Mutations in a minibinder designed against an XRE family transcriptional regulator

Target, an XRE family transcriptional regulator: MDENTPDVVTVADDDILANRILPGIRALREHLGCSLQEALIMFTERYEVLRVERPDEFSQPRDEYWNGFYS

Starting binder: GFNILLLEPDPEIYRIFVDVMREVQTEEVRLFVLFDPETNELLVFLKGGLKPIREISSKQFEAALKKNGGSFKKALRAILKEVVASQ

A model of the two together, with the target as the first chain:
């Protein structure tokens, strides 16, 4: 019985993999009804999970993915 | 370049951010911003930083608008000038 198992939020996964950062953040905001900062945190955390679990599905390599965002 | 990320495209808002950031940034304090035009939420980062140095809620941005006569540009300038000064 897994009554307290947290659900994984996957609504932005296609956006994350396709390097559609802003649409992905928007999808998280809409799905969760959360703040902009919370959506960014969740996007970033999910991004790191996907880099580990589905690395070959990304459209951009790590060193190019965030160009212009954290540079 | 300018590190201005709008959650939805808005050329008028984008241009205002360009003008204001050019005005308030210094050689020592360079910013990038993430802004949601639907809610007026704003995250401000130091360039190269991984966490926001300031989160401006919808209420805080709207208060800045009211304080500045409803002018988006004046409100944004007041906000970002204070952020730069606090660094």
């Amino acid at each position: 019985m897994d009554e307290n198992t947290p659900d994984v939020v996957t609504v932005a996964d296609d956006d994350i993999l396709a390097n559609r950062i802003l649409p992905g953040i928007r999808a998280l905001r809409e799905h969760l009804g959360c703040s902009l900062q919370e959506a960014l945190i969740m996007f970033t955390e999910r991004y790191e999970v996907l880099r580990v679990e589905r690395p070959d599905e990304f459209s951009q390599p790590r060193d190019e993915y965030w160009n212009g965002f954290y540079s | 370049g300018f590190n201005i990320l709008l959650l939805e495209p808005d050329p008028e808002i984008y241009r205002i951010f360009v003008d204001v950031m050019r005005e308030v940034q210094t050689e020592e304090v360079r910013l990038f911003v993430l802004f949601d035009p639907e809610t007026n939420e704003l995250l401000v980062f130091l360039k190269g930083g991984l966490k926001p140095i300031r989160e401006i809620s919808s209420k805080q941005f709207e208060a800045a608008l009211k304080k500045n006569g409803g002018s988006f540009k004046k409100a944004l300038r007041a906000i970002l000038k204070e952020v730069v000064a606090s660094q």

All structures and outcomes described here are computed predictions, not laboratory measurements.

Leu43→Ala leaves the binder with weaker predicted binding than the starting design. Leu43, on the binder's third strand, packs against target Leu36 and Gln37, whereas the alanine variant cannot be placed reliably on the target. A methyl group is probably too small to fill the space against this helix.

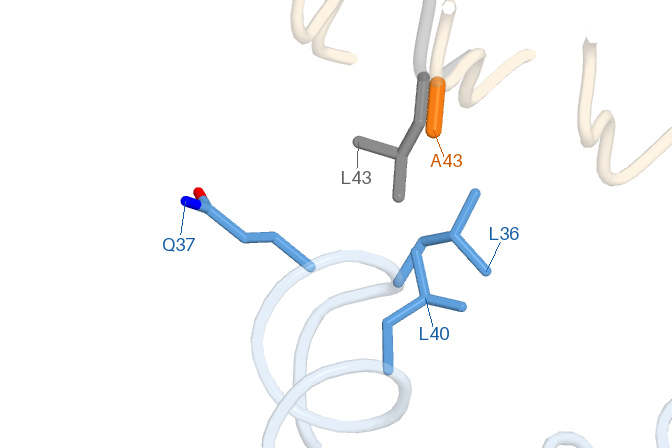
Leu43→Ala beside target Leu36, Gln37 and Leu40, with the old side chain in gray, the new one in orange and target residues in blue. In every panel, a dashed line is a polar contact in that particular model; the text counts only contacts that most of the models share.

Leu7→Phe seems to hurt modelled binding. From a binder loop, Leu7 touches target Leu22, Ile25, Arg26 and Leu36, and its backbone hydrogen-bonds to Arg26. Phenylalanine keeps the hydrophobic partners but loses Arg26, suggesting that the ring shifts the loop.

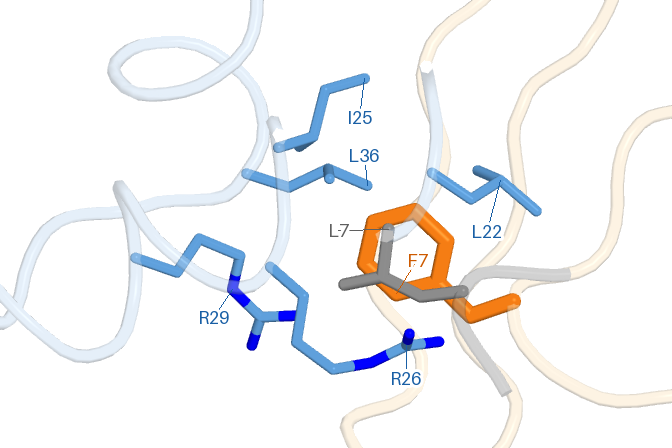
Leu7→Phe with target Leu22, Ile25, Arg26, Arg29 and Leu36.

According to the model, Leu34→Val greatly decreases binding. Leu34, on the binder's second strand, rests against target Leu36, and with valine no dependable pose emerges. Although valine suits strands, it may be too short to reach that partner.

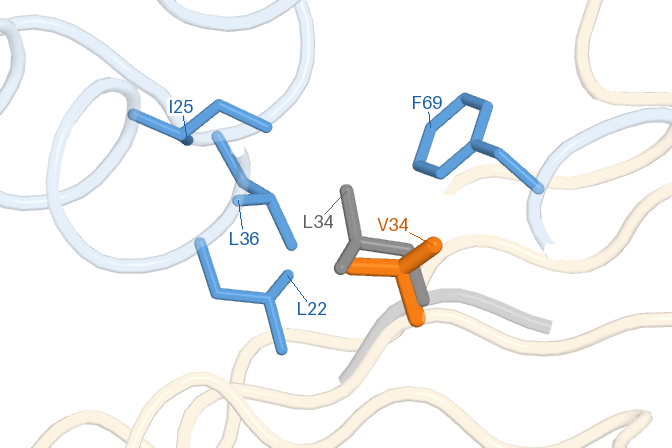
Leu34→Val with target Leu22, Ile25, Leu36 and Phe69.

The predicted change in binding for Glu55→Lys is a large decrease. Glu55, on the binder's fourth strand, lies against target Gln37, while the lysine variant's placement is uncertain. The charge reversal may matter, but this contact alone does not explain the loss.

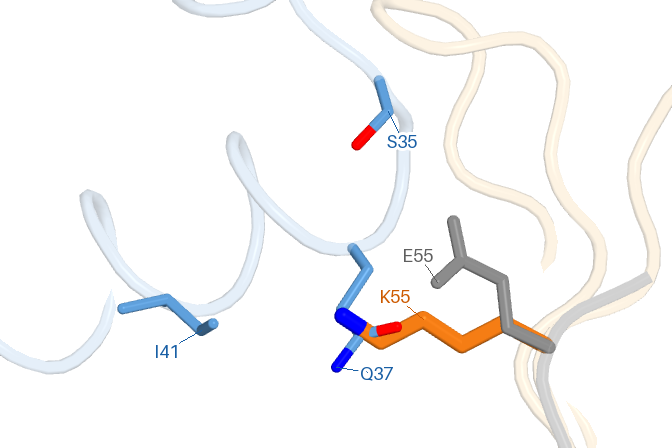
Glu55→Lys, laid onto the earlier design's pose, with target Ser35, Gln37 and Ile41.

The Leu5→Asn candidate is predicted to be an improved binder and becomes the running best. Like leucine, asparagine at this first-strand position packs against target Leu22 and Phe69, but it adds a hydrogen bond to the Phe69 backbone. Binder Leu34 also gains contact with Phe69. A short amide appears to suit a site where the target loop offers a main-chain partner.

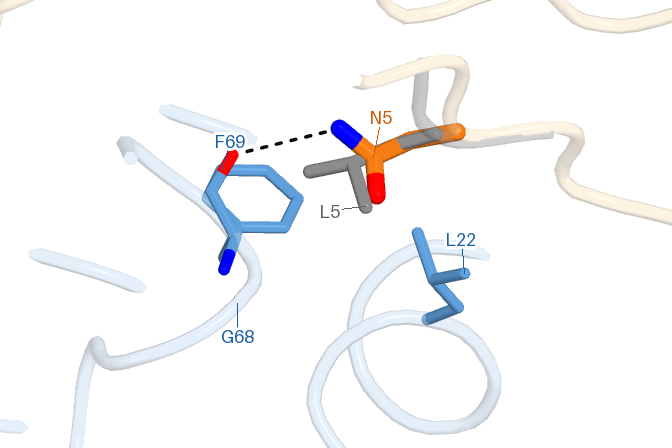
Leu5→Asn with target Leu22, Gly68 and Phe69.

Gly49→Lys leaves the binder stronger in the prediction and is carried forward. Both residues, in a binder loop, only graze target Tyr70. Elsewhere, binder Phe32, Lys47 and Leu50 gain contact with target Phe69, Ser71 and Trp66, respectively. Binder Asn3 loses a hydrogen bond to the Ser71 backbone, and binder Phe45 leaves Tyr70. The benefit is probably indirect, perhaps because replacing glycine restricts the loop.

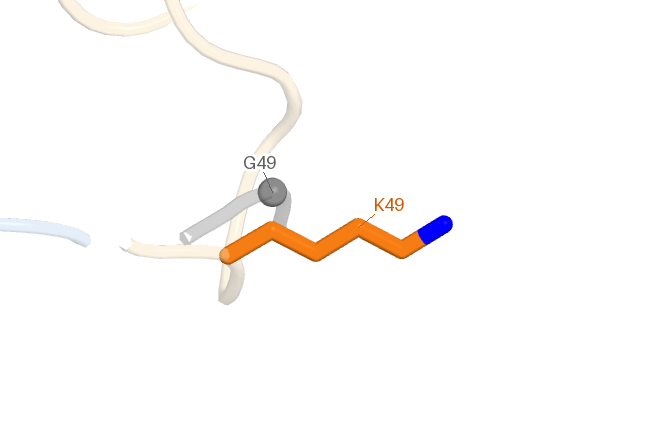
Gly49→Lys, with no target residue near enough to be drawn.

Glu41→Trp appears to hurt predicted binding severely. Glu41, on the binder's third strand, forms a salt bridge with target Arg29 and both touches target Leu36 and hydrogen-bonds to its backbone. Tryptophan packs against Ser35 and Leu36 but makes neither polar interaction. New contacts from binder Asn3 and Leu34 evidently do not compensate.

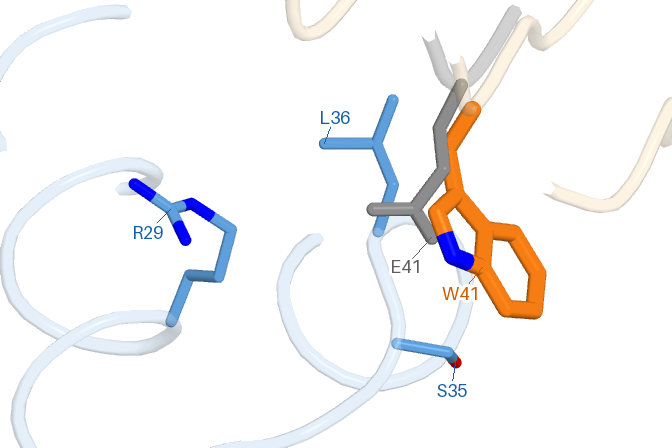
Glu41→Trp with target Arg29, Ser35 and Leu36.

According to the model, Glu55→Lys, now made in the running best with Asn5 and Lys49, sharply decreases binding. Glutamate contacts target Gln37, and the lysine variant again has no reliable pose. The loss therefore holds in both backgrounds.

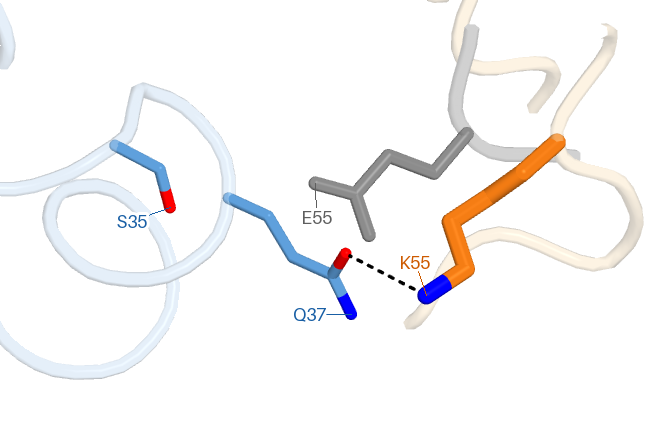
Glu55→Lys with target Ser35 and Gln37.

For Asn5→Lys, the computed change in binding is a decrease. Lysine keeps the packing against target Leu22 and Phe69, but its hydrogen bond goes to the backbone of Gly68 instead of Phe69. Since leucine also fares worse than asparagine, the particular bond to Phe69 seems to be what counts.

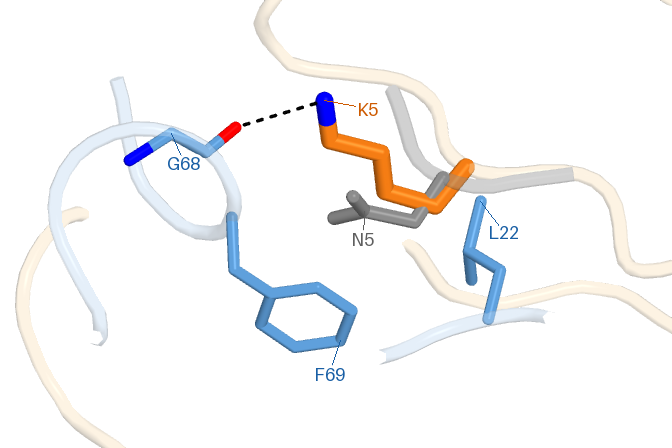
Asn5→Lys with target Leu22, Gly68 and Phe69.

The Leu43→Phe candidate is predicted to be a badly impaired binder. In the running best, Leu43 sits against target Leu36, Gln37 and Leu40, but with phenylalanine the complex is poorly defined. Taken with the alanine result, this suggests a snug site that a ring overfills.

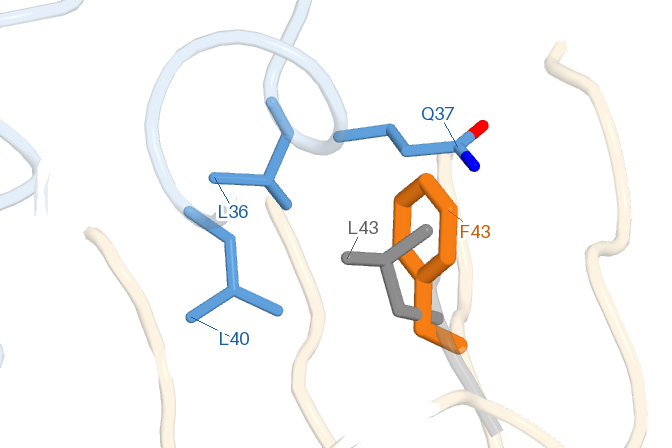
Leu43→Phe with target Leu36, Gln37 and Leu40.

Leu43→Asn leaves a binder expected to be far weaker. Asparagine merely brushes target Leu36 and Gln37 and no longer reaches Leu40. Binder Glu55 gains a hydrogen bond to Gln37, while binder Lys47 loses target Ser71. Asparagine resembles leucine in size, so the site apparently needs hydrophobic character as well as fit.

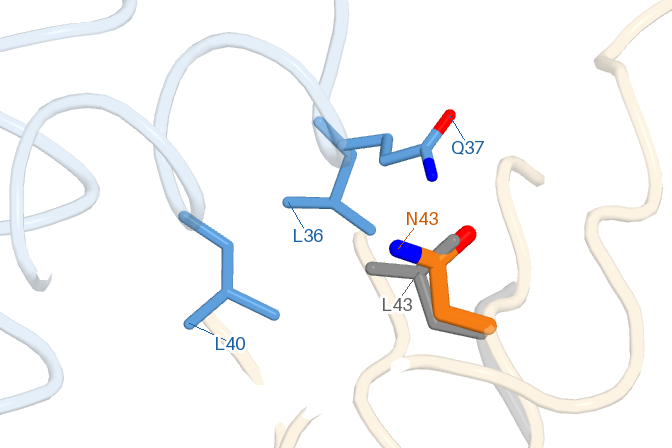
Leu43→Asn with target Leu36, Gln37 and Leu40.

Phe45→His seems to hurt binding in the model. Phe45, on the binder's third strand, packs against target Leu40 and Phe69, whereas histidine retains only a faint touch on Leu40. The smaller, more polar ring is probably a poorer match for these nonpolar side chains.

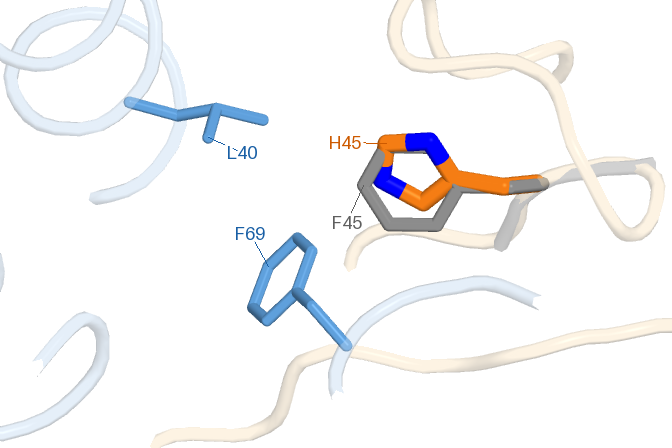
Phe45→His with target Leu40 and Phe69.

According to the model, Phe32→Ser increases binding, and this candidate becomes the running best. Phe32, on the binder's second strand, lies against target Phe69 and Tyr70. Serine gives up Phe69 but keeps Tyr70 and hydrogen-bonds to its backbone. Binder Asn3 gains target Gly68 and Phe69, binder Leu50 gains target Thr44, and binder Leu7 loses target Leu36. A small hydroxyl side chain may both anchor the target loop and give it room to settle.

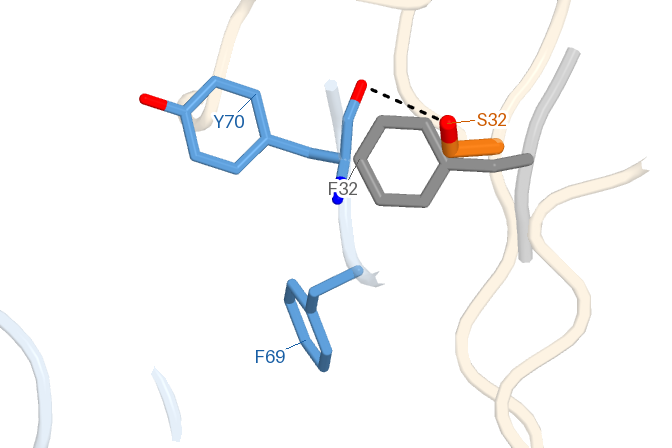
Phe32→Ser with target Phe69 and Tyr70.

The predicted effect of Asn3→Ser is a decrease in binding. Asn3, on the binder's first strand, contacts target Gly68 and Phe69. Serine instead touches Tyr70 and hydrogen-bonds to the Ser71 backbone, and binder Leu50 loses target Thr44. The new bond apparently does not repay the lost packing.

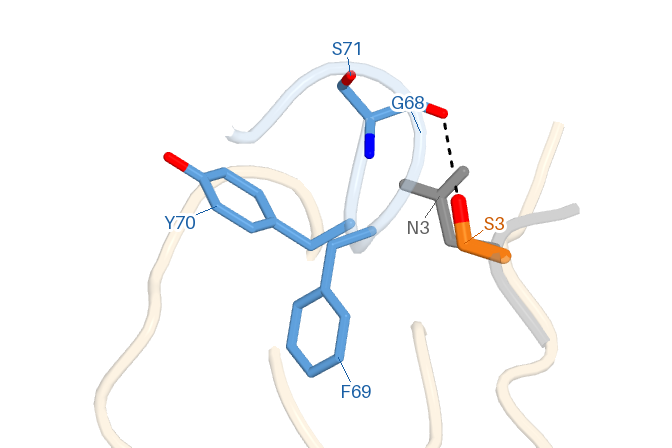
Asn3→Ser with target Gly68, Phe69, Tyr70 and Ser71.

The Pro52→Glu candidate is predicted to be a roughly equivalent binder and is not retained. Pro52, in a binder loop, touches target Leu40, whereas glutamate has no consistent partner. Binder Gly48 loses its main-chain hydrogen bond with target Tyr70, and binder Leu50 loses target Thr44 and Trp66. Binder Phe45 gains target Phe69 and Tyr70, which may offset these losses.

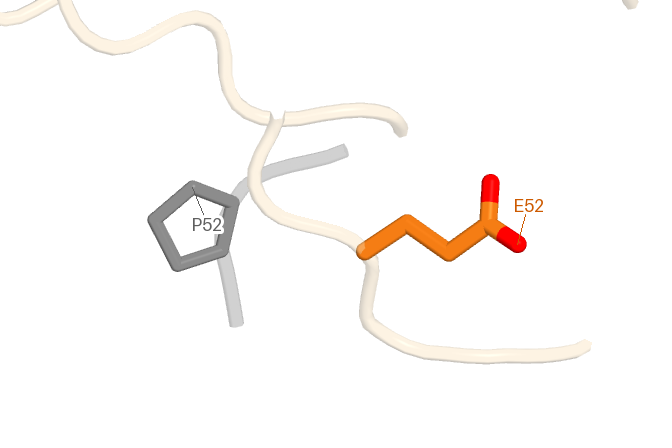
Pro52→Glu, with the old binder laid onto the new pose and no target residue near enough to be drawn.

Glu55→Leu leaves the binder about equally good in the prediction, and Glu55 stays. Leucine packs against target Gln37 as glutamate does. The negative charge thus seems dispensable, and the earlier losses more likely reflect lysine itself, perhaps its positive charge.

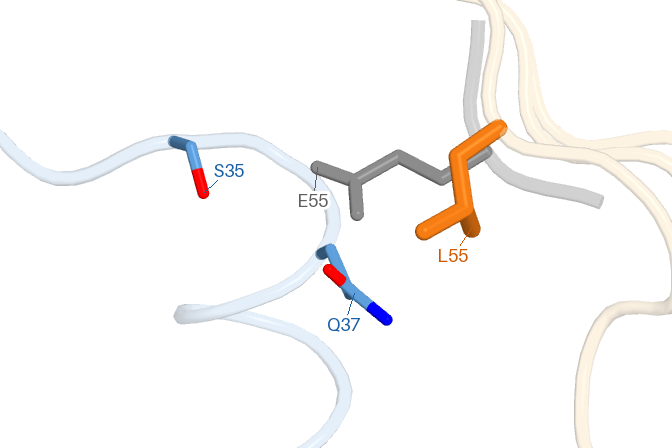
Glu55→Leu with target Ser35 and Gln37.

Lys49→Tyr seems to matter little for modelled binding, so Lys49 is kept. Neither side chain does more than skim target Tyr70. That such different residues perform alike fits the idea that the earlier gain came from removing glycine.

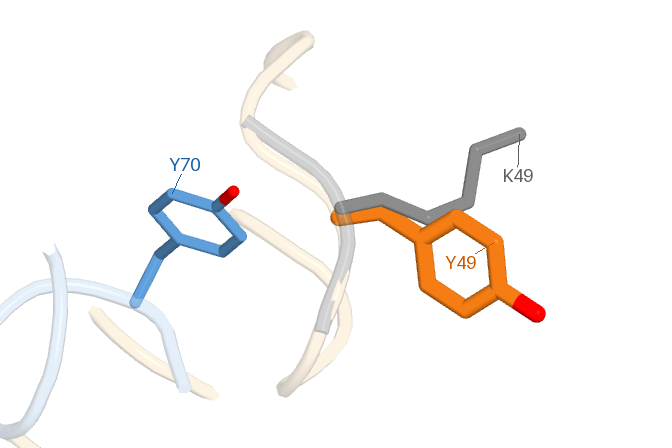
Lys49→Tyr with target Tyr70.

According to the model, Glu41→Phe greatly decreases binding. Phenylalanine still touches target Leu36 but loses the hydrogen bond to its backbone and the salt bridge with Arg29. Binder Leu7 regains Leu36, while binder Leu43 loses target Leu40. As with tryptophan, an aromatic ring appears unable to stand in for the carboxylate.

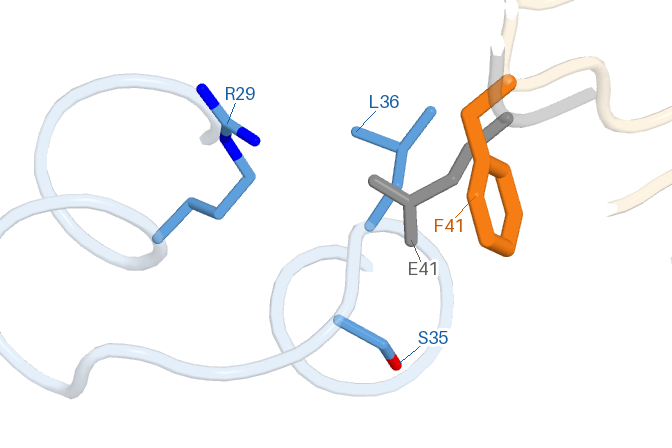
Glu41→Phe with target Arg29, Ser35 and Leu36.

The best design overall carries Leu5→Asn/Phe32→Ser/Gly49→Lys. It is predicted to bind far better than the starting design, with a confidently modelled interface.

Final binder: GFNINLLEPDPEIYRIFVDVMREVQTEEVRLSVLFDPETNELLVFLKGKLKPIREISSKQFEAALKKNGGSFKKALRAILKEVVASQ

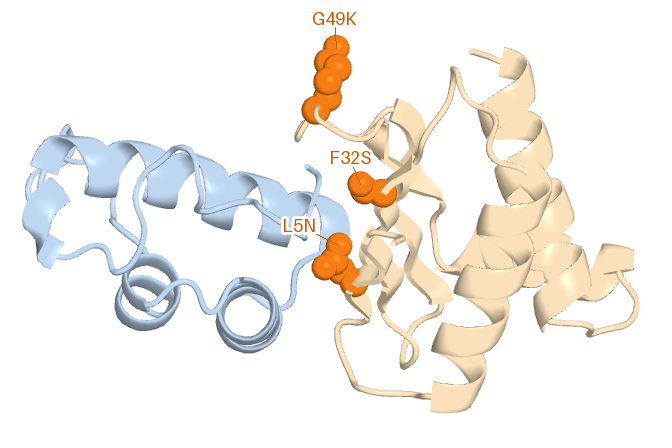
The final complex, with the target in pale blue, the binder in pale orange and side chains that differ from the start as orange spheres.

Against the target's helices, the predictions favor closely fitted hydrophobic side chains: binder Leu7 at target Leu22, Ile25 and Arg26, binder Leu34 at target Leu36, binder Leu43 at target Leu36, Gln37 and Leu40, and binder Phe45 at target Leu40. They also favor binder Glu41, which pairs with target Arg29 and the Leu36 backbone. Binder Asp36 and Glu8 form further salt bridges with target Arg29 and Arg26, respectively, although neither was varied.

Along the target loop from Gly68 to Ser71, the predictions favor small polar residues, with binder Asn5 and Ser32 bonding to the backbone of Phe69 and Tyr70, and binder Asn3 packing against Gly68 and Phe69. Binder position 49 accepts lysine or tyrosine, position 52 proline or glutamate, and position 55 glutamate or leucine. The changes to avoid, on these predictions, are rings at binder positions 7, 41 and 43, shorter side chains at 3, 34 and 43, polar replacements at 43 and 45, and lysine at 5 or 55.